The target was an HPt domain-containing protein from Rhodobacterales.

Target sequence: MIDWTKVTELADDIGHDSLEEVLDLFLQDVETAMQTIALAEDLEAALHFVKGCALNLGFAAFADLCSEGEARAARGDPDSVDIAGLARAYRESRDLFLSEYRARLAA

Starting binder sequence: SRERLLRFLQRNVGIVPEEIEVDSPEDVEELTEILRELAYERFGDDLSPQDIEAKVFMYRLILKALYRQEN

Computed backbone of the complex, before any changes:
């Protein structure tokens, strides 16, 4: 599930003309972080970072999964974090976001 | 537009648009640290560090966009 108010507020703040460029930069940086997350020395910090980034665009379902992983790492159980599942959840959220955000902004 | 990006940063943390000059990738990182300090000063009593860092992430992307628009 995506909180669509986040992208709406961003579009209002920075202008329609800049939104696509900022979104492109956003997704590029988050995907880089996700590609390297399995190699992170501090998985709790990495999940914390990715969660915060994802919430800027309202990826609420993905952020909840990041919170669960962050809590596992914080309890000393980083090996229990389902990295592949997180990557799939991110991609699902990204694909849904990209397919719908223009329509959501036009409403 | 460049003006709305600068106004976004000014509205969020109070930085003066004339102080923002993004001529290199190093400027993006240096200005990000300045914006982080301002964000903690402004929002530290109201928001968690996690929420503040999410704002700083967005500010960094705004700086990257400004750099690309100027270069």
């Amino acid at each position: 599930m995506i909180d669509w108010t986040k992208v709406t507020e961003l579009a209002d703040d920075i202008g329609h003309d800049s939104l696509e460029e900022v979104l492109d930069l956003f997704l590029q940086d988050v995907e880089t972080a996700m590609q390297t997350i399995a190699l992170a020395e501090d998985l709790e910090a990495a999940l914390h970072f990715v969660k915060g980034c994802a919430l800027n665009l309202g990826f609420a379902a993905f952020a909840d999964l990041c919170s669960e992983g962050e809590a596992r790492a914080a309890r000393g159980d980083p090996d229990s974090v389902d990295i592949a599942g997180l990557a799939r959840a991110y991609r699902e959220s990204r694909d849904l976001f990209l397919s719908e955000y223009r329509a959501r902004l036009a409403a | 537009s460049r003006e709305r990006l600068l106004r976004f940063l000014q509205r969020n943390v109070g930085i003066v648009p004339e102080e923002i000059e993004v001529d290199s990738p190093e400027d993006v990182e240096e200005l990000t640290e300045i914006l982080r300090e301002l964000a903690y000063e402004r929002f530290g009593d109201d928001l968690s560090p996690q929420d503040i860092e999410a704002k700083v992430f967005m500010y960094r992307l705004i700086l990257k966009a400004l750099y690309r628009q100027e270069n």

Every structure and effect reported here came from a model's prediction and assessment of the interface, not from measurement.

## Round 1: R11D/L38A/F57Y/Y59F

With R11D/L38A/F57Y/Y59F, predicted affinity fell below that of the starting design, which remained the reference. F57, in binder helix 3, had rested against target F26, D29, V30, F49 and C53. Tyrosine hydrogen-bonded to D29 but kept only the packing on F49 and C53. Binder R11 lost a marginal contact with target D13, while positions 38 and 59 had no stable target partner. A hydroxyl may suit this largely nonpolar patch poorly, though the four changes could not be separated.

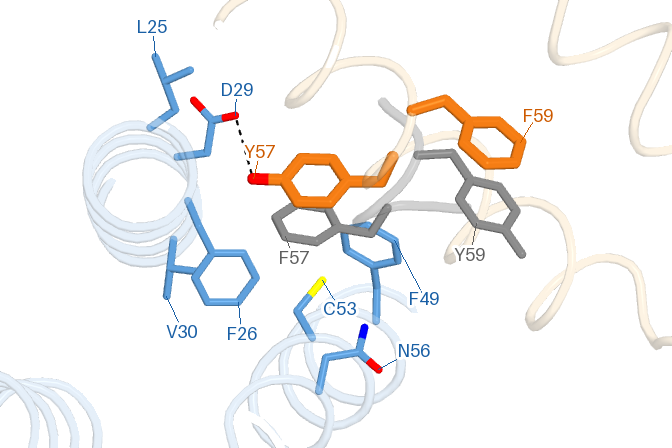
Binder changes F57Y/Y59F with target F26, D29, V30, F49 and C53, showing old side chains in gray, new ones in orange and target residues in blue. The close-ups each come from a single predicted structure, whose polar contacts are dashed; the text counts only contacts that most of the models share.

## Round 2: L61K

L61K was predicted to bind far worse and was dropped. The leucine, on binder helix 3, had lain against target L25 and F26, and with lysine the binder could no longer be placed reliably. The likely cost was burying a charge against two hydrophobic side chains.

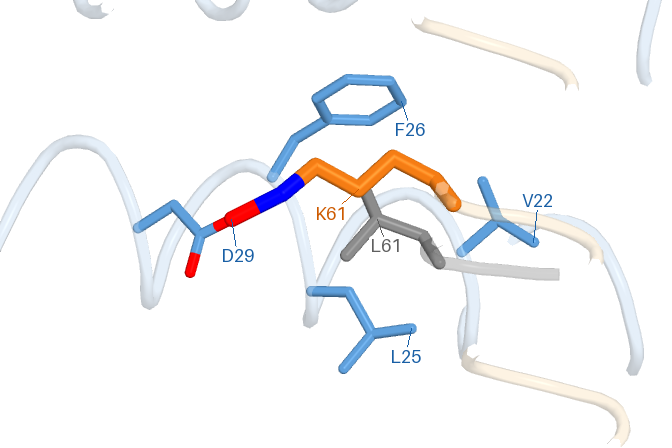
Binder change L61K with target V22, L25, F26 and D29.

## Round 3: E18A

E18A was predicted to be harmless but offered no gain, so the reference stood. This binder loop position made no lasting contact with the target as either glutamate or alanine, which probably explains why its charge was dispensable.

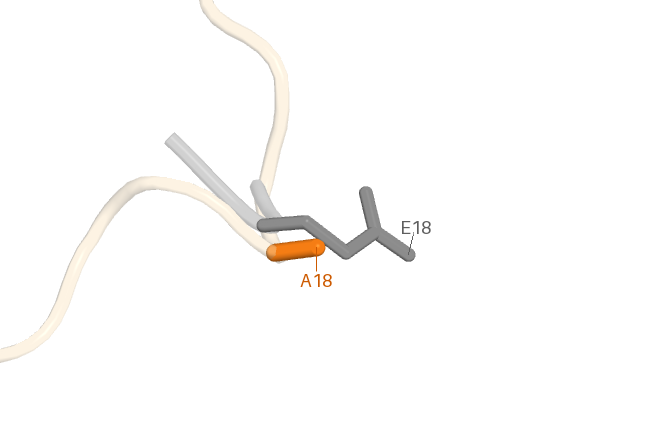
Binder change E18A, with no target residue near enough to draw.

## Round 4: F8Y/Q50I/R68M

Predicted affinity rose with F8Y/Q50I/R68M, and this design became the reference. Q50, early in binder helix 3, had hydrogen-bonded to target H48 and K51. Isoleucine exchanged those bonds for broader packing across target A45, H48 and F49. Nearby, binder D51 gained a hydrogen bond to target H48, and binder E53 came against target F49.

In binder helix 1, Y8 covered target D13 and I14 as phenylalanine had. Binder M68 gave up the arginine's salt bridge to target E21 but lay against E21 and L25. The added nonpolar contact around position 50 was a plausible source of the gain, although no change was tested alone.

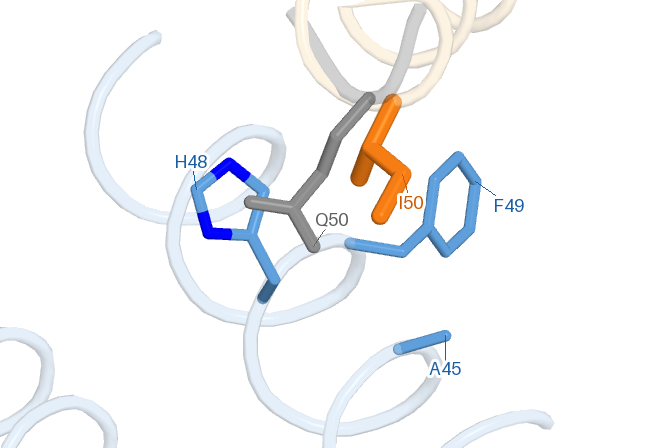
Binder change Q50I with target A45, H48 and F49, the old binder overlaid on the new pose.

## Round 5: R4H/F57Y/M58I

R4H/F57Y/M58I lowered predicted affinity sharply and was not kept. R4, in binder helix 1, had hydrogen-bonded to the backbone of target D12 and leaned on I14, whereas histidine only grazed target I14 and D17. In helix 3, Y57 lost the contacts with target D29 and V30. Binder M58 had reached target L10, F26 and N56, but the shorter, branched isoleucine merely brushed L10. Weakening both helices' contacts at once may account for the size of the loss.

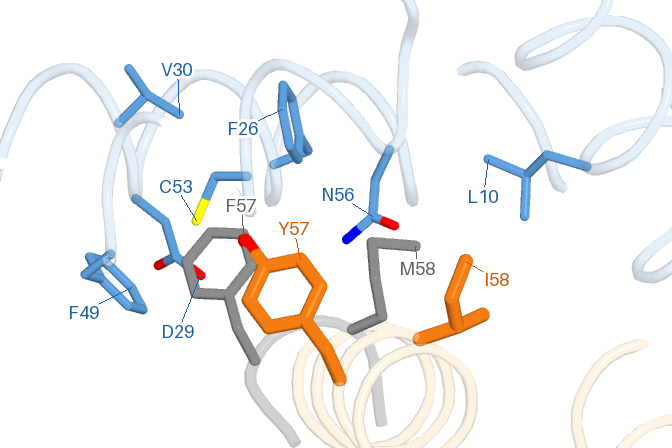
Binder changes F57Y/M58I with target L10, F26, F49, C53 and N56.

## Round 6: R4V/R11K/F57R

The R4V/R11K/F57R variant was predicted to bind much worse, leaving the reference in place. No dependable complex emerged, so the new contacts were unknown. The changes removed the arginine that bonded to the backbone of target D12, the arginine that now formed a salt bridge with target D13, and the ring lying between target F26 and F49. A charge in that aromatic patch was a reasonable suspect, though not an isolated one.

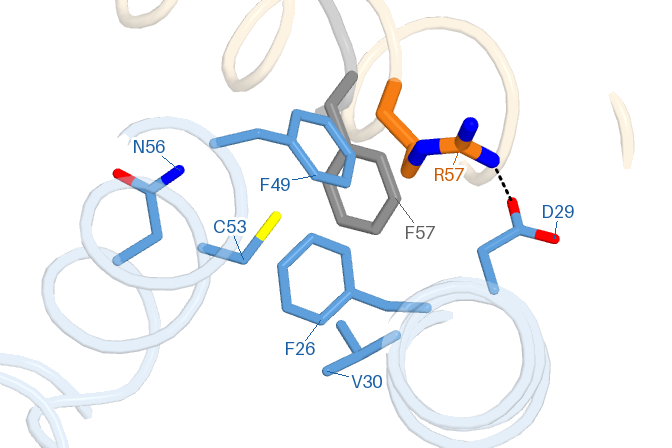
Binder change F57R with target F26, D29, V30, F49 and C53.

## Round 7: R4N/R60S/A65F

Predicted affinity fell steeply for R4N/R60S/A65F, which was discarded. Binder N4 hydrogen-bonded to target D17 in place of the arginine's contacts with D12 and I14. In helix 3, serine lost the salt bridge from binder R60 to target D29. Binder F65 packed against target E21 and L25, which alanine had scarcely reached, but binder R11 lost its bridge to target D13 and binder I50 came off target A45 and F49. The extra bulk apparently did not compensate for these losses, and may have contributed to them.

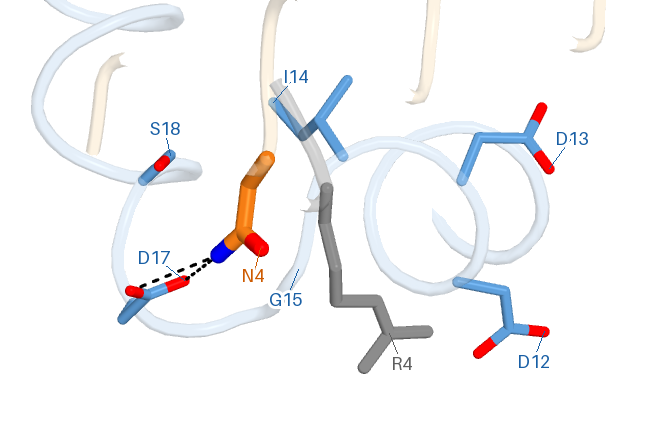
Binder change R4N with target D12, D13, I14 and D17.

## Round 8: R7E/Y8F/P49S/I50L

R7E/Y8F/P49S/I50L was predicted to be harmful and went no further. Binder positions 7 and 49 had no stable target contacts, and either ring at position 8 covered target D13 and I14. The clearest difference was at position 50, where leucine touched only target H48 and gave up A45 and F49. Binder D51 also lost its bond to target H48, although binder R11 gained one to the backbone of target D13. Since leucine and isoleucine are similarly hydrophobic, shape may have mattered here.

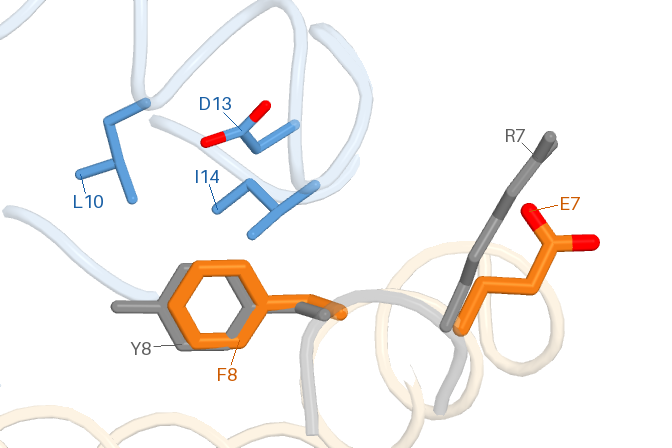
Binder changes R7E/Y8F with target L10, D13 and I14.

## Round 9: R4K/L5M/M68R

R4K/L5M/M68R left predicted affinity essentially unchanged, and the reference was retained. Binder K4 stayed against target I14 but lost the bond to the D12 backbone. Binder M5 met target I14 and S18 just as leucine had, and binder S1 gained a backbone-to-backbone hydrogen bond with I14. Binder R68 touched target E21 without a salt bridge and no longer reached L25. Small gains and losses may have cancelled.

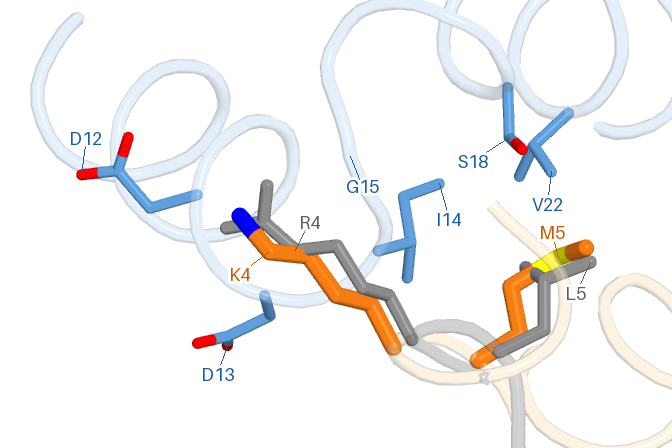
Binder changes R4K/L5M with target D12, I14 and S18.

## Round 10: I62Y

Predicted affinity was far lower with I62Y, so isoleucine stayed. This residue of binder helix 3 had sat against target V22, and the tyrosine variant gave no trustworthy binding arrangement. The space beside V22 was probably too tight for an aromatic ring.

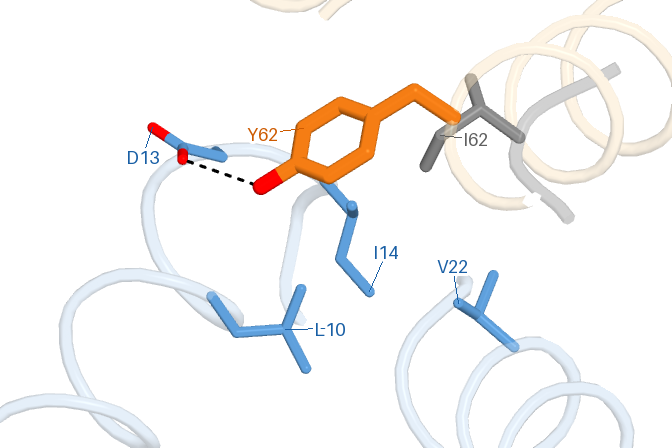
Binder change I62Y with target L10, D13, I14 and V22.

## Round 11: R11E/F57Y/Y59F

R11E/F57Y/Y59F was predicted to bind worse and was set aside. Reversing the charge at binder position 11 removed the salt bridge to target D13. Binder Y57 hydrogen-bonded to target D29 and kept most of the ring's packing, but again lost V30, while position 59 remained out of contact. Neighbouring contacts shifted too: binder E53 left target F49, binder M58 left target F26, and binder I62 moved from target V22 to I14. Either the lost charge pair or the disturbed packing could have been responsible.

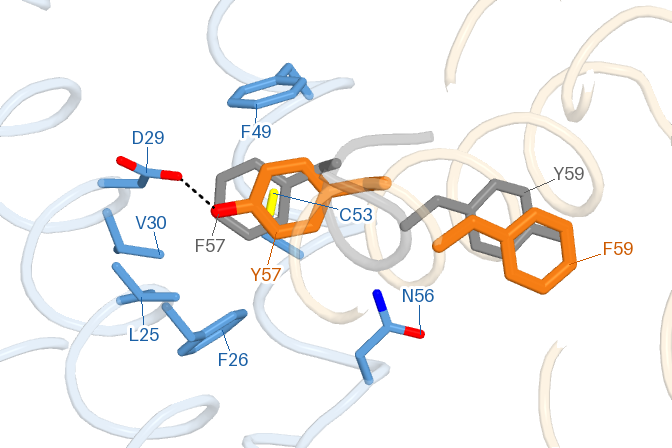
Binder changes F57Y/Y59F with target F26, D29, V30, F49 and C53.

## Round 12: R4K/F57M/Q69H

With R4K/F57M/Q69H, predicted affinity fell and the reference held. Binder K4 again lacked the bond to the backbone of target D12. Binder M57 lay against target F49, G52 and C53, leaving the F26, D29 and V30 side of the patch. Late in helix 3, H69 kept the glutamine's hydrogen bond to target E21 but not the one to S18. Each change gave something up, so none could be singled out.

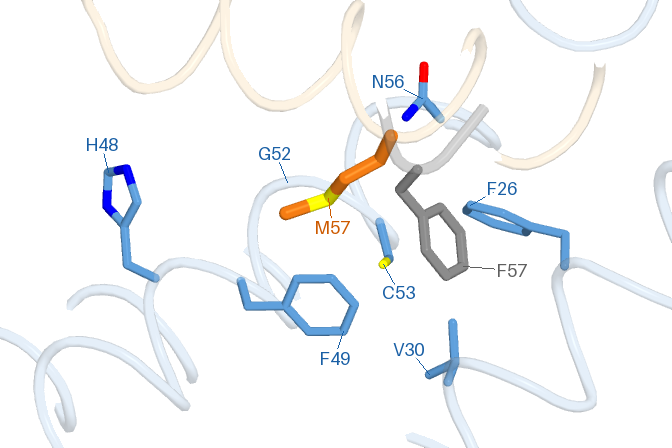
Binder change F57M with target F26, V30, F49, G52 and C53.

## Round 13: F57M

F57M alone was predicted to be harmful and was not adopted. This time methionine reached target F26, D29, F49 and C53, missing only V30. Binder K64 also lost its salt bridge to target D29, and binder Q69 its hydrogen bond to target E21. Hydrophobicity alone seemed insufficient at position 57, where a flexible chain probably fills the site less well than a flat, rigid ring.

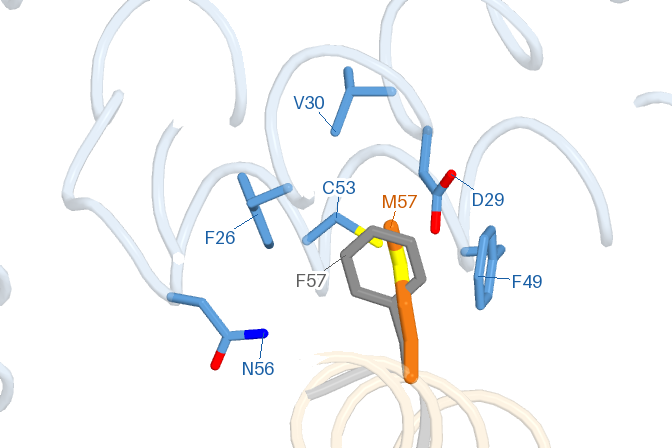
Binder change F57M with target F26, D29, V30, F49 and C53.

## Round 14: L61V

L61V was predicted to bind better and entered the reference. Valine kept the leucine's contacts with target L25 and F26 and added V22, although binder M58 lost target L10 and binder K64 lost target L25. As the only change, it accounted for the gain. Taken with the lysine of round 2, this suggested that the site prefers a compact nonpolar side chain, perhaps because it nestles more easily against the target helix.

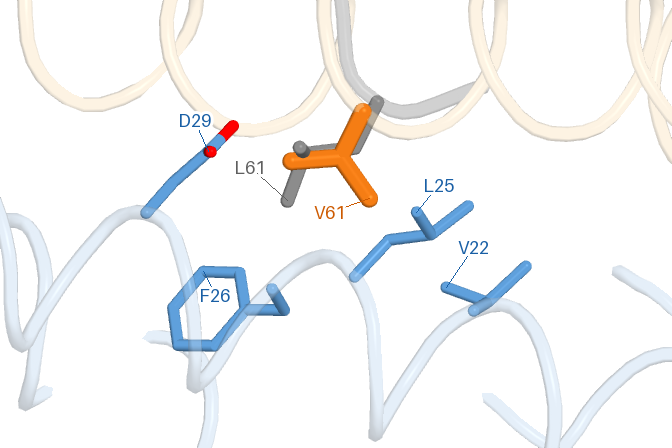
Binder change L61V with target V22, L25, F26 and D29.

## Round 15: S48A/D51G/F57L/Q69M

Predicted affinity was lower for S48A/D51G/F57L/Q69M, and none of it was carried forward. Binder L57 held only target F49 and C53, losing F26, D29 and V30. Glycine removed the hydrogen bond from binder D51 to target H48 and may also have loosened helix 3. Binder M69 could not replace the glutamine's bonds to target S18 and E21, and loop position 48 lost a faint contact with target H48. The cost may have been spread over several sites.

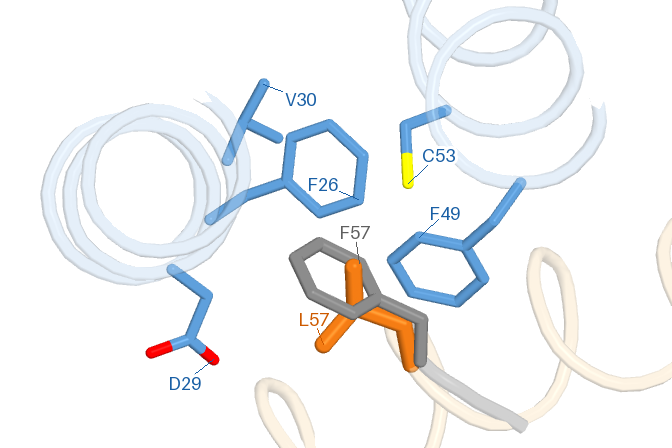
Binder change F57L with target F26, D29, V30, F49 and C53.

## Round 16: R11Q/E53V/F57Y

R11Q/E53V/F57Y was predicted to be very harmful and was rejected. Neutral glutamine at binder position 11 lost the salt bridge to target D13, and valine at 53 no longer reached target F49. Binder Y57 once more bonded to target D29 while losing V30. As in rounds 1 and 11, that new hydrogen bond appeared unable to offset what was given up.

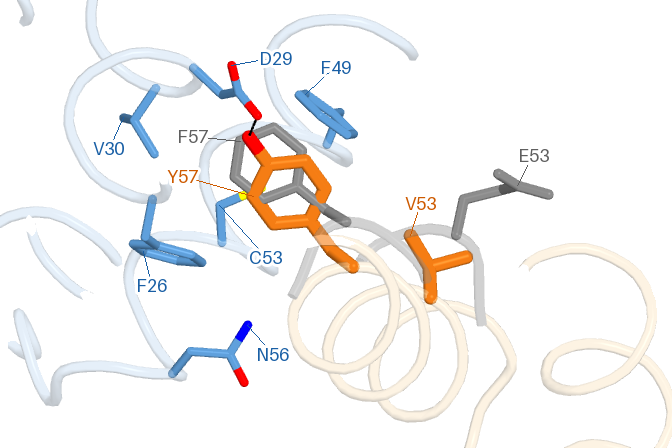
Binder changes E53V/F57Y with target F26, D29, V30, F49 and C53.

## Round 17: R4V/I50Q/I62F

Predicted affinity fell a long way with R4V/I50Q/I62F, and the reference was unchanged. The modelled complex was too uncertain for its contacts to be read. Previously, binder R4 had bonded to the backbone of target D12 and D13, binder I50 had covered target A45, H48 and F49, and binder I62 had met target V22. The result agreed with a ring crowding position 62, as suspected in round 10, but the other two changes could also have contributed.

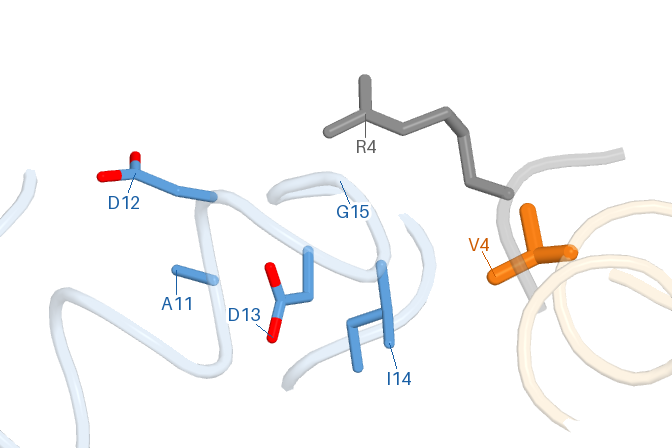
Binder change R4V with target D12, D13 and I14.

## Round 18: L5M/V16A/I52V/M68R

L5M/V16A/I52V/M68R was predicted to be helpful and became the reference. The restored binder R68 kept the methionine's packing against target E21 and L25 and added a salt bridge to E21. Binder M5 retained the contacts with target I14 and S18, and binder S1 again gained a backbone hydrogen bond with I14. Positions 16, in a loop, and 52, in helix 3, had no persistent target contacts.

L5M/M68R had brought no net gain in round 9, but there it came with R4K, preceded L61V and formed no salt bridge. Keeping R4 while gaining the bridge might explain the difference, though indirect effects of V16A/I52V could not be excluded.

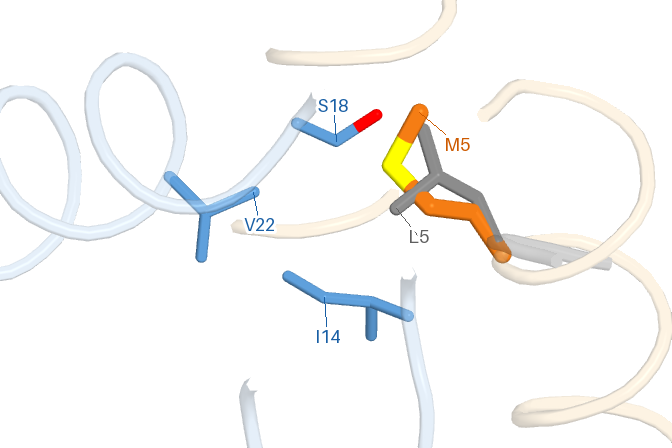
Binder change L5M with target I14, S18 and V22.

## Round 19: F57Y

On its own, F57Y was predicted to bind far worse, and phenylalanine was retained. Tyrosine stayed against target F26, F49 and C53 but lost D29 and V30, with no hydrogen bond in return. Binder E53 also came away from target F49. The hydroxyl probably kept the ring from seating fully, since every Y57 variant lacked the V30 contact and had lower predicted affinity, whether or not it bonded to D29.

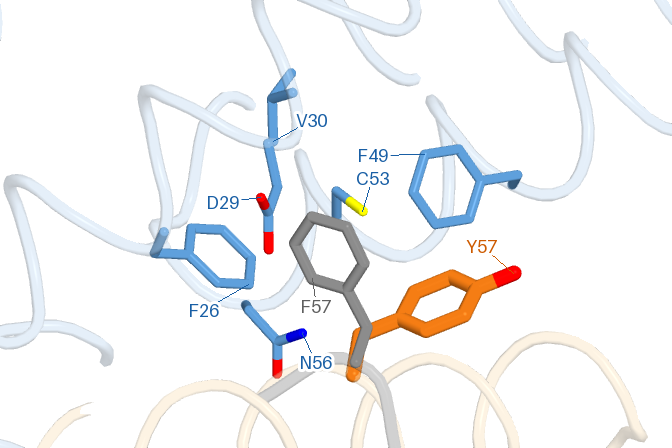
Binder change F57Y with target F26, D29, V30, F49 and C53.

## Final design

The best design was the reference from round 18, whose predicted affinity was far higher than the starting design's and whose interface was modelled with confidence. It carried L5M/F8Y/V16A/Q50I/I52V/L61V, with position 68 back at its original arginine.

Final binder sequence: SRERMLRYLQRNVGIAPEEIEVDSPEDVEELTEILRELAYERFGDDLSPIDVEAKVFMYRVILKALYRQEN

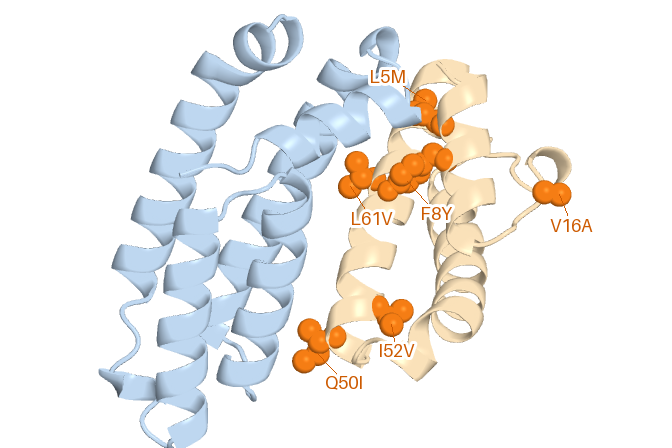
The whole final complex, with the target in pale blue, the binder in pale orange and side chains that differ from the start as orange spheres.

## What the predictions favored

The predictions favored a closely fitted nonpolar core along binder helix 3. Position 57 called for phenylalanine against target F26, V30, F49 and C53. Tyrosine and methionine each lowered predicted affinity alone, as did combinations containing leucine or arginine. At 61, facing target V22, L25 and F26, valine was preferred to leucine, and lysine was strongly disfavored. Position 62 did best as isoleucine rather than an aromatic residue. Isoleucine also gave position 50 its broadest packing across target A45, H48 and F49, though that evidence came only from combined changes.

Around this core, the favored design met the target's acidic residues with positive charges: binder R11 with target D13, binder R60 and K64 with target D29, and binder R68 with target E21. Binder helix 1 gathered R4, M5 and Y8 around target I14, with R4 also bonding to the backbone of target D12. None of these positions was changed alone, so their individual worth was less certain. Overall, the predictions argued for keeping those arginines, and against charge or a hydroxyl in the core, rings at position 62, and trading snug packing for an extra hydrogen bond.